Engineer: The target is the MucB/RseB C-terminal domain-containing protein from the Pseudomonas syringae group, and the sequence may be only one domain of it.

Target: MAWHSDWLPPGFEVSSSSVRKDPATQSSVTRLMYGDGLAQFSVFVEVVKGASSSDIRTQLGPTVAVSRRLTTPQGDMMVTVVGEGPMGTAERIALSMRNDETPVKK

Starting nanobody: DVQLVESGGGLVQPGGSLRLSCAASESFFRSNNMAWYRQGPGEQRELVAVIFSIGFPYYADSVKGRFTISRDNAKNMVYLLMSNLRPEDTAVYYCNRIDSGPWGQGTQVTVSS

Folding the sequences together gives this model.
């Protein structure tokens, strides 16, 4: 499963992409890190788990955090974008997340 | 109704270390992403670190490289190992879910020479 953002601010590139899977539950989280050398946002994509997960949009000191639920053919996913930077950038990254069927990297 | 208990705070000198603990009820903790927050004197609460349910961490820039968040899902515990503490780390530290929830009493960390 390969997640990416369809939109990034000018100069932003993916600097890290990793997946962690819990062998006990078979659930996984994908982490993508995007940055331009000055600002950085971390994006986490995970399967929605039964808890009441609400979308968030908040400022937590210098950190902004945005989450949204995303419906995919494989089920509902929760996308969380966290970073020290503009709220609007985090929101647009969250709205631009897509999954494609690209083969596993490396 | 106490679902969160923070502990491990104290008075330390600059450069010192502390380990914070958060005990949560199973229903509050299970499958949820957990976080540490802090609130300094006269300041708004700010995010310190997040630990996703399967162990991915996130850190605020101000604590990267000095703090380590971890979780023990079997015990419903979250930890924050704080190293190389600075006076600006002085705050009440709170544990909670990332998306919201009731707040515990917090645990005071004071870094003073």
């Amino acid at each position: 499963m390969a997640w990416h953002s369809d939109w990034l601010p000018p100069g932003f590139e993916v600097s890290s992409s990793s997946v962690r899977k819990d062998p006990a539950t078979q659930s996984s989280v994908t982490r993508l890190m995007y940055g331009d050398g000055l600002a950085q946002f971390s994006v986490f994509v995970e399967v929605v788990k039964g808890a009441s997960s609400s979308d968030i949009r908040t400022q937590l000191g210098p950190t902004v955090a945005v989450s949204r639920r995303l419906t995919t053919p494989q089920g509902d996913m929760m996308v969380t974008v966290v970073g020290e930077g503009p709220m609007g950038t985090a929101e647009r990254i969250a709205l631009s997340m897509r999954n494609d069927e690209t083969p596993v990297k490396k | 109704d106490v679902q969160l208990v923070e502990s491990g705070g104290g008075l330390v000198q600059p450069g010192g270390s502390l380990r914070l603990s958060c005990a949560a009820s199973e229903s509050f903790f299970r499958s949820n992403n957990m976080a540490w927050y802090r609130q300094g004197p006269g300041e708004q609460r700010e995010l310190v670190a997040v630990i996703f349910s399967i162990g991915f961490p996130y850190y605020a820039d101000s604590v990267k490289g000095r703090f380590t968040i971890s979780r023990d899902n079997a015990k419903n515990m979250v930890y924050l190992l704080m190293s190389n503490l600075r006076p600006e780390d002085t705050a009440v530290y709170y544990c909670n879910r990332i998306d919201s929830g009731p707040w515990g009493q917090g645990t005071q960390v004071t870094v003073s020479s």

No one has measured binding here; the structures and the effects of each mutation alike are computed by a structure prediction model.

Engineer: The first mutation is P57T. Counting straight along the chain, Pro57 sits in the binder's second CDR loop, at the edge of contact with the target's Arg31 and Phe44. What does threonine do?

Analyst: With P57T, the nanobody is more likely to bind, by the model, so the mutation joins the baseline. Thr57 still only grazes Arg31 and Phe44, and nearby Ile54 and Tyr58 each lose a minor contact, with the target's Ser28 and Ser42. The contacts don't explain the gain.

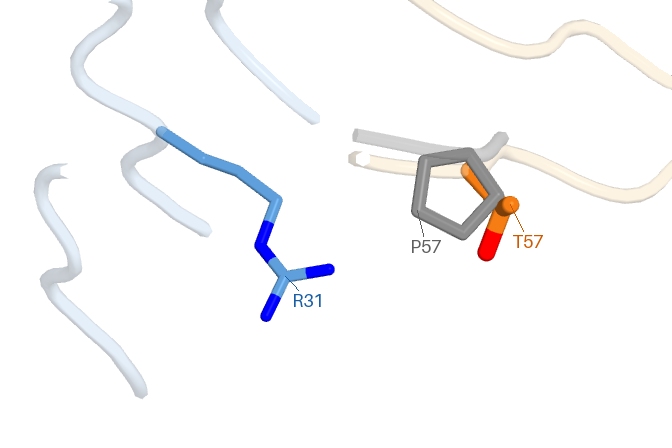
Close-up of P57T, with the old side chain gray, the new one orange and the target's Arg31 blue. Only one of the repeated predictions is pictured each time, with dashes for its possible hydrogen bonds; a bond that most other predictions lack is treated as absent in the text.

Engineer: Next is S31Y, in the first CDR loop. Ser31 comes near the target's Lys49 without making much of it. Does a large aromatic ring find more to hold?

Analyst: The change is predicted to leave the complex about as stable as before, and the baseline stays put. Tyr31 has the same marginal contact with Lys49. The added ring probably finds no partner within reach.

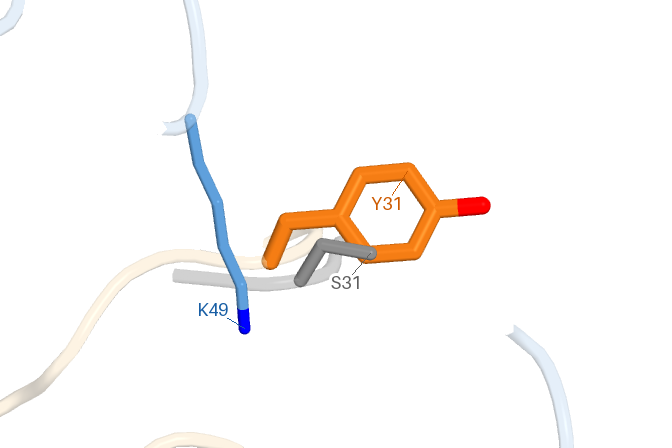
Close-up of S31Y, showing the target's Lys49.

Engineer: This round tries F52I in the second CDR loop. Phe52 lies against the target's Phe44 and Glu46. Can a smaller, aliphatic side chain do the same job?

Analyst: Not as well: F52I makes a poorer predicted binder, and Phe52 is kept. Ile52 still packs on Phe44 but no longer on Glu46. Elsewhere, Gly55 loses its backbone hydrogen bond to Arg20, while Ile98 gains contact with Ala65. A likely reason is that isoleucine is smaller than phenylalanine and has no aromatic ring to set against Phe44.

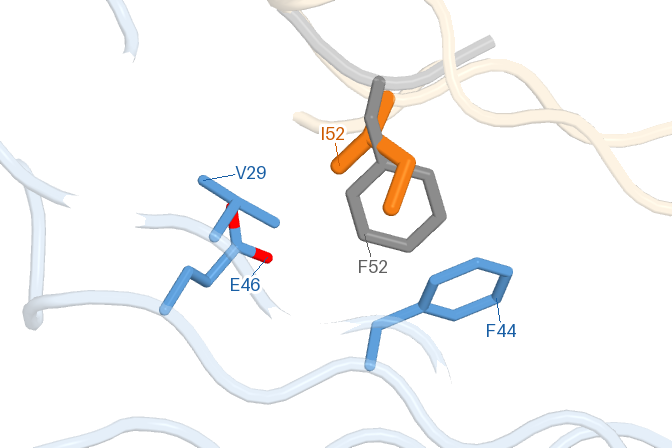
Close-up of F52I, showing the target's Val29, Phe44 and Glu46.

Engineer: Then Y58E, at the end of the same loop. Tyr58 packs on the target's Thr63, Val82 and Gly83. What happens when the ring gives way to a negative charge?

Analyst: By the model, this version is far less likely to bind, so Tyr58 remains. The prediction doesn't settle on a reliable placement for the complex, which leaves no new contacts to interpret. Plausibly, glutamate can't replace the ring's packing, and its charge suits a surface of threonine, valine and glycine poorly.

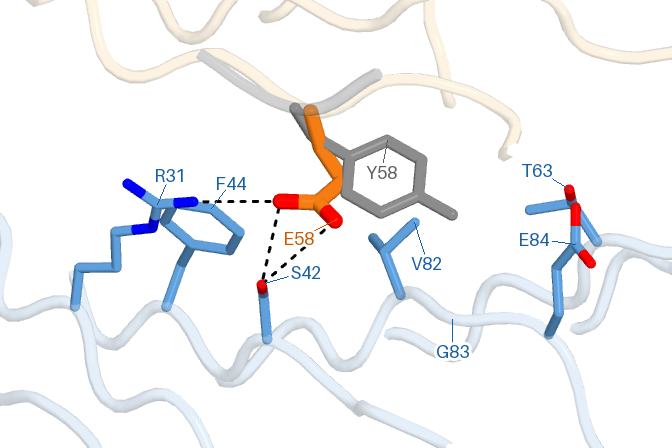
Close-up of Y58E, showing the target's Arg31, Ser42, Phe44, Thr63, Val82, Gly83 and Glu84.

Engineer: S53T is a gentler mutation. Ser53, in the second CDR loop, hydrogen-bonds to the target's Lys49. Does an extra methyl group matter?

Analyst: Hardly. It is predicted neither to stabilize nor to destabilize the complex noticeably, and the baseline is unchanged. Thr53 keeps the bond to Lys49, and Ile54 gains a backbone hydrogen bond to Arg20. Both side chains carry a hydroxyl, which probably explains why they are interchangeable here.

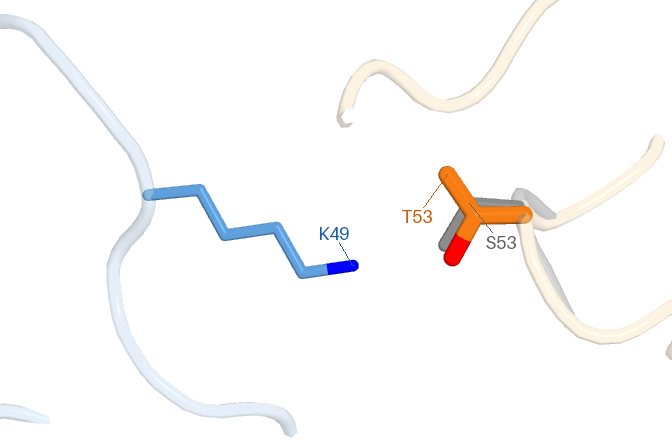
Close-up of S53T, showing the target's Lys49.

Engineer: F29S goes back to the first CDR loop. Phe29 has no steady contact with the target. Is anything at stake in replacing it with a small polar residue?

Analyst: Yes. F29S is a better predicted binder, and the baseline now carries it alongside P57T. Ser29 itself merely approaches Lys49; the larger change is next door. Asn32 now packs on Glu46 and Val48, and its side chain hydrogen-bonds to the backbone of Val47. In exchange, Asn33 loses its hydrogen bond to Glu46 and Gly55 its backbone bond to Arg20. The benefit may come through Asn32 rather than from serine's own contacts.

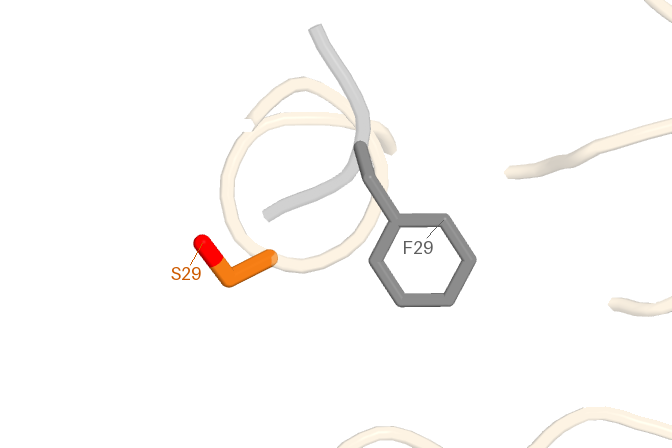
Close-up of F29S, with the old binder laid onto the new pose and no target residue close enough to be drawn.

Engineer: In the third CDR loop, Asp99 packs on the target's Ile56. D99L would put a greasy side chain beside a greasy neighbor. Does it pay?

Analyst: The mutation is predicted to destabilize the complex, so Asp99 stays. Leu99 does touch more of the target, reaching Ile56, Ala65 and Ser67. Asn33 also recovers its bond to Glu46, and Gly55 its backbone bond to Arg20. But Asn32 loses its contacts with Glu46, Val47 and Val48, and that loss may outweigh the added hydrophobic contact.

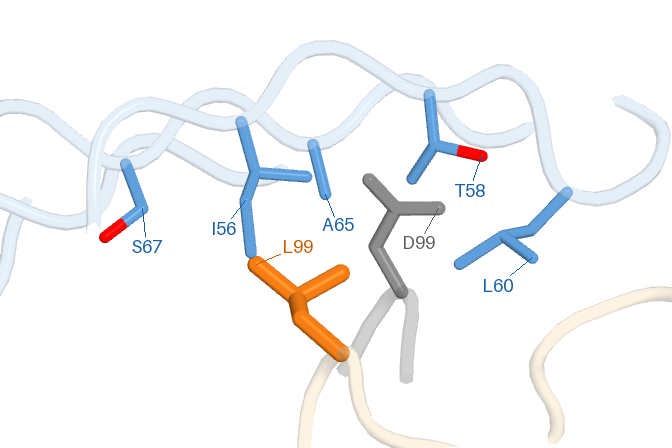
Close-up of D99L, showing the target's Ile56, Thr58, Leu60, Ala65 and Ser67.

Engineer: Position 31 returns with S31N. In the current baseline, Ser31 still sits at the margin of Lys49, right beside Asn32. Is asparagine as harmless as it looks?

Analyst: Far from it: this is a much poorer predicted binder, and serine is retained. Asn31 gets no closer to Lys49 than serine did. Meanwhile Asn32 loses its contacts with Glu46, Val47 and Val48, and Asn33 bonds to Glu46 instead. The larger amide side chain may disturb its neighbor, though the contacts show only that the two changes come together.

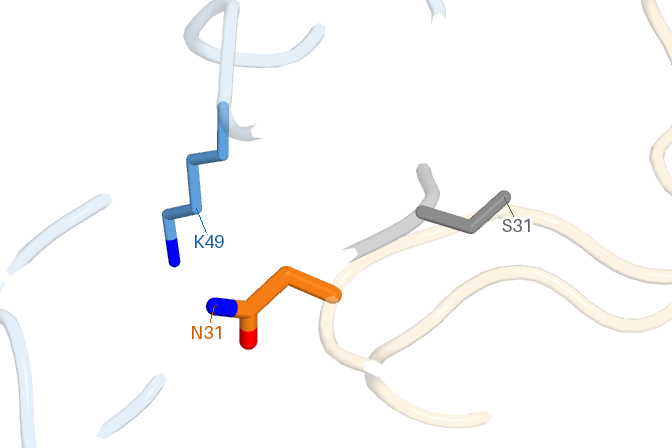
Close-up of S31N, with the old binder laid onto the new pose and the target's Lys49 shown.

Engineer: So what about Asn32 itself? It packs on the target's Glu46, Val48, Lys49 and Met78, and its side chain hydrogen-bonds to the backbone of Val47 and Lys49. The mutation is N32S.

Analyst: The complex is predicted to be strongly destabilized, and Asn32 stays in the baseline. Ser32 makes no steady contact with the target. Ser53 also loses a hydrogen bond to Glu46, while Asn33 gains one. Serine is polar too, but it is shorter and lacks the amide, so it probably can't replace what asparagine does.

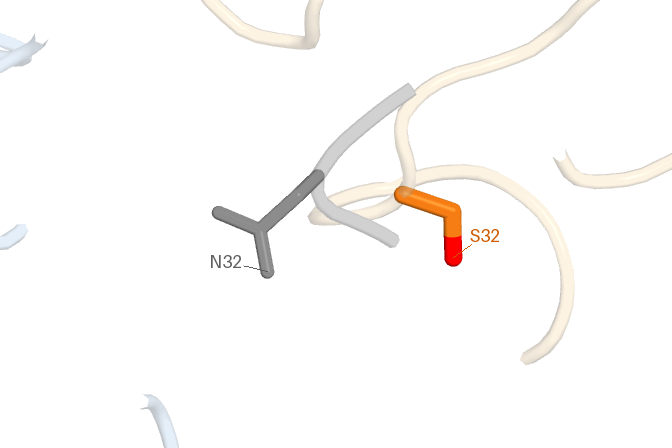
Close-up of N32S, with the old binder laid onto the new pose and no target residue close enough to be drawn.

Engineer: F52Y keeps the ring at position 52 and adds a hydroxyl. Phe52 now packs on the target's Phe44 and Thr80. Is that a safer swap than isoleucine?

Analyst: No, it is far less likely to bind, by the model, and phenylalanine holds its place. Tyr52 packs on Val29, Phe44 and Glu46, and a few contacts appear elsewhere, including a backbone hydrogen bond from Thr57 to Arg31. Asn32, however, loses its hold on Glu46, Val47 and Val48. The added polar group may favor a different arrangement, one that costs the first loop its contacts.

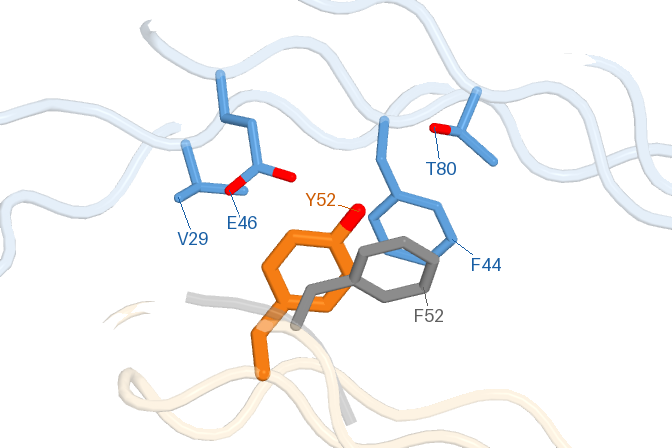
Close-up of F52Y, showing the target's Val29, Phe44, Glu46 and Thr80.

Engineer: I54A trims a side chain in the second CDR loop. Ile54 packs on the target's Arg20, Asp22 and Val29, and its backbone bonds to Arg20. Does losing bulk cost anything?

Analyst: On the contrary, the smaller residue gives a better predicted binder, and I54A joins the baseline. Ala54 keeps all of those contacts. Around it, Ser53 now packs on Val29 and Glu46, and Gly55 regains its backbone hydrogen bond to Arg20. Perhaps the smaller side chain lets its neighbors settle closer to the target.

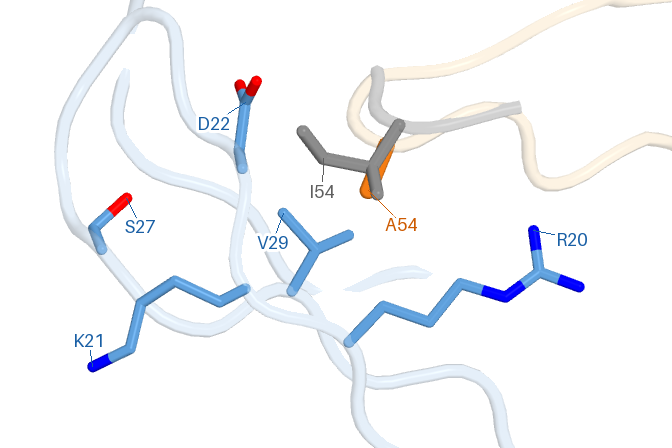
Close-up of I54A, showing the target's Arg20, Lys21, Asp22, Ser27 and Val29.

Engineer: Phe56, also in the second CDR loop, packs on the target's Ser18, Val19, Arg20, Val29, Arg31 and Phe44. What does the hydroxyl of F56Y add?

Analyst: Very little overall: the prediction is about level with the baseline, which keeps phenylalanine. Tyr56 still packs on Arg20, Val29, Arg31 and Phe44. Its side chain also hydrogen-bonds to Ser18 and to the backbone of Ser18 and Val19, in place of packing there. The new polar contacts and the lost packing may roughly cancel.

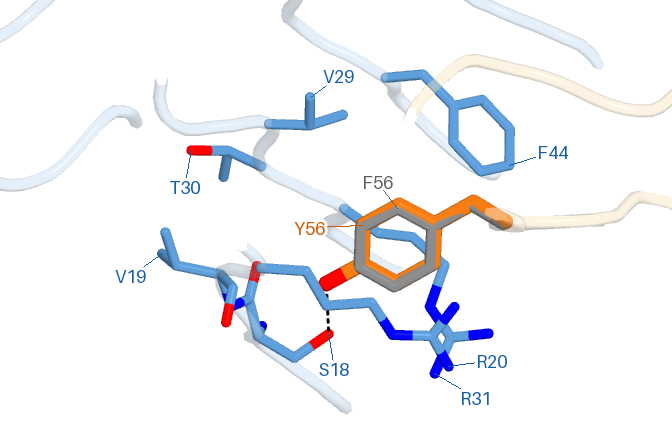
Close-up of F56Y, showing the target's Ser18, Val19, Arg20, Val29, Thr30, Arg31 and Phe44.

Engineer: Position 54 comes up again with A54H. Ala54 packs on the target's Arg20, Asp22 and Val29, with a backbone bond to Arg20. Is there room for a ring?

Analyst: Apparently not, since A54H is a far poorer predicted binder and alanine stays. His54 keeps the backbone bond and packs on Asp22, Val29 and Phe44, but Asn32 loses its contacts with Glu46, Val47 and Val48. Histidine's size is the likeliest problem, in line with the gain when isoleucine became alanine.

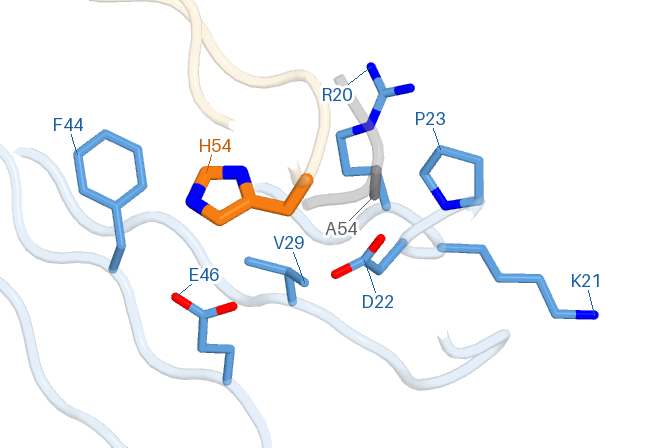
Close-up of A54H, showing the target's Arg20, Lys21, Asp22, Pro23, Val29, Phe44 and Glu46.

Engineer: F56R puts a long, positively charged side chain where Phe56 packs among Ser18, Val19, Arg20, Val29, Arg31 and Phe44. How does the target take it?

Analyst: Badly, in the prediction: the complex is strongly destabilized, and the baseline doesn't move. The model finds no dependable pose, so there are no new contacts to read. Arginine gives up the aromatic ring and brings a positive charge toward the target's own Arg20 and Arg31, which probably repel it.

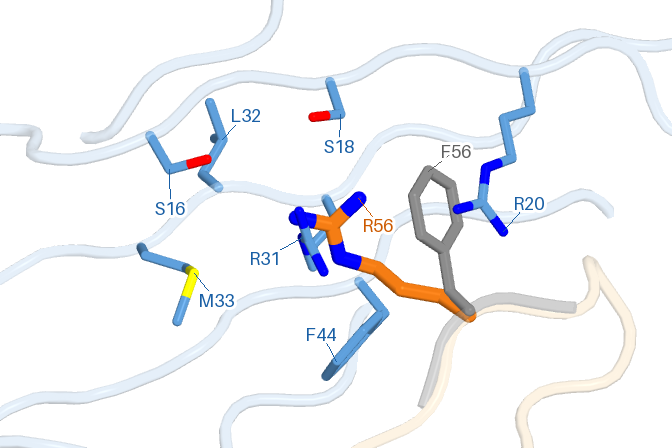
Close-up of F56R, with the variant laid onto the earlier design's pose and the target's Ser16, Ser18, Arg20, Arg31, Leu32, Met33 and Phe44 shown.

Engineer: Y58I revisits position 58 without adding charge. Tyr58 packs on the target's Phe44, Thr63, Val82 and Gly83. Is a hydrophobic side chain enough?

Analyst: It isn't, by the model, which rates this version far less likely to bind; tyrosine stays. Ile58 touches only Phe44 and Val82. Ser53 also loses its packing on Val29 and Glu46, and Phe56 its packing on Val19. Isoleucine is probably too small to cover what the tyrosine ring covers.

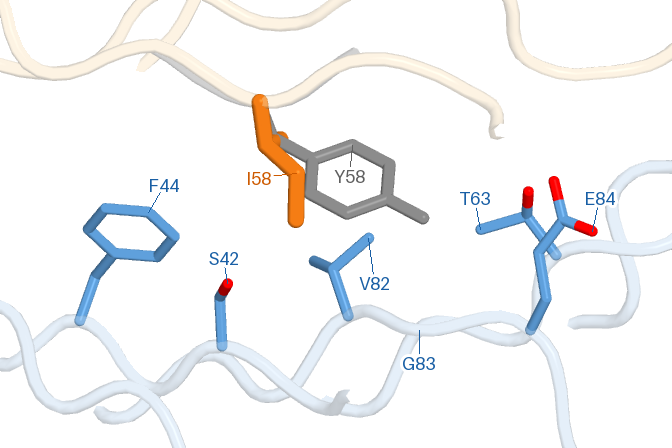
Close-up of Y58I, showing the target's Ser42, Phe44, Thr63, Val82, Gly83 and Glu84.

Engineer: If a positive charge fails at position 56, F56D offers the opposite one, close to Arg20 and Arg31. Does it make up for losing Phe56 and its broad packing?

Analyst: No; it is a far poorer predicted binder, and Phe56 stays. Asp56 does form a salt bridge with Arg20, but it packs only on Phe44. Ser53 loses its contacts with Val29 and Glu46 and its hydrogen bond to Lys49, keeping only packing on Lys49. One salt bridge probably can't repay so much lost packing.

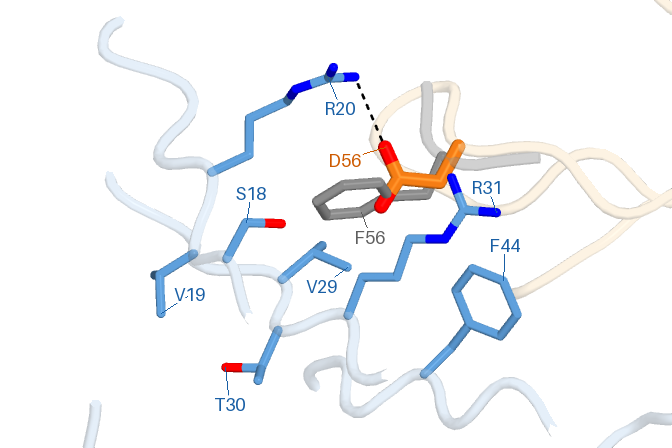
Close-up of F56D, showing the target's Ser18, Val19, Arg20, Val29, Thr30, Arg31 and Phe44.

Engineer: Which design stands at the end?

Analyst: The baseline with P57T/F29S/I54A, which is predicted to be a far better binder than the starting nanobody.

Final design: DVQLVESGGGLVQPGGSLRLSCAASESFSRSNNMAWYRQGPGEQRELVAVIFSAGFTYYADSVKGRFTISRDNAKNMVYLLMSNLRPEDTAVYYCNRIDSGPWGQGTQVTVSS

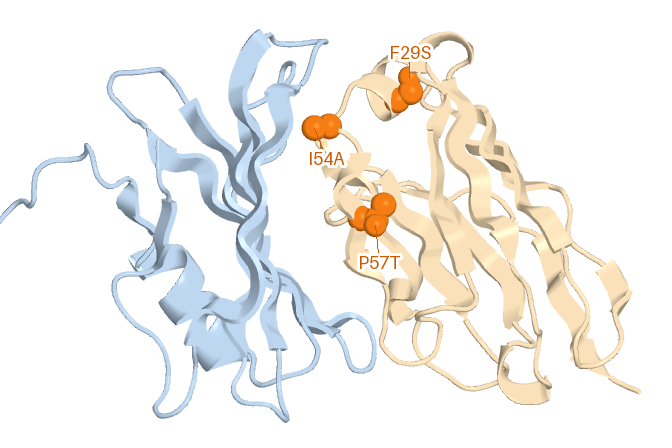
The whole final complex, with the target pale blue, the binder pale orange and the side chains that differ from the start shown as orange spheres.

Engineer: What does this target want from a binder?

Analyst: The predictions favor a second CDR loop that lays aromatic rings on the target. Position 56 needs one among Ser18, Val19, Arg20, Val29, Arg31 and Phe44: phenylalanine and tyrosine do about equally well, while either charge fails. Position 58 favors tyrosine against Phe44, Thr63, Val82 and Gly83; isoleucine and glutamate both fall far short. Position 52 favors phenylalanine specifically, as even tyrosine does much worse.

Between those rings, position 54 wants something small near Arg20, Asp22 and Val29: alanine beats isoleucine, and histidine is a poor choice. Position 53 wants a small hydroxyl residue near Lys49, and serine or threonine will serve.

In the first loop, asparagine at 32 suits Glu46 and the backbone of Val47 and Lys49. Its contacts disappear in several of the poorer variants, so mutations nearby deserve caution: at 31, serine and tyrosine are tolerated but asparagine is not. Serine at 29 and threonine at 57 help, though their own contacts don't show why. In the third loop, aspartate at 99 is preferred to leucine, so extra greasy contact is no guarantee of a gain.

Tyr37 and Leu47 in the framework also pack on Leu60, but neither was varied. Nor was the binder's Asp61, which sits close to the target's Glu84, a like charge that may be worth relieving.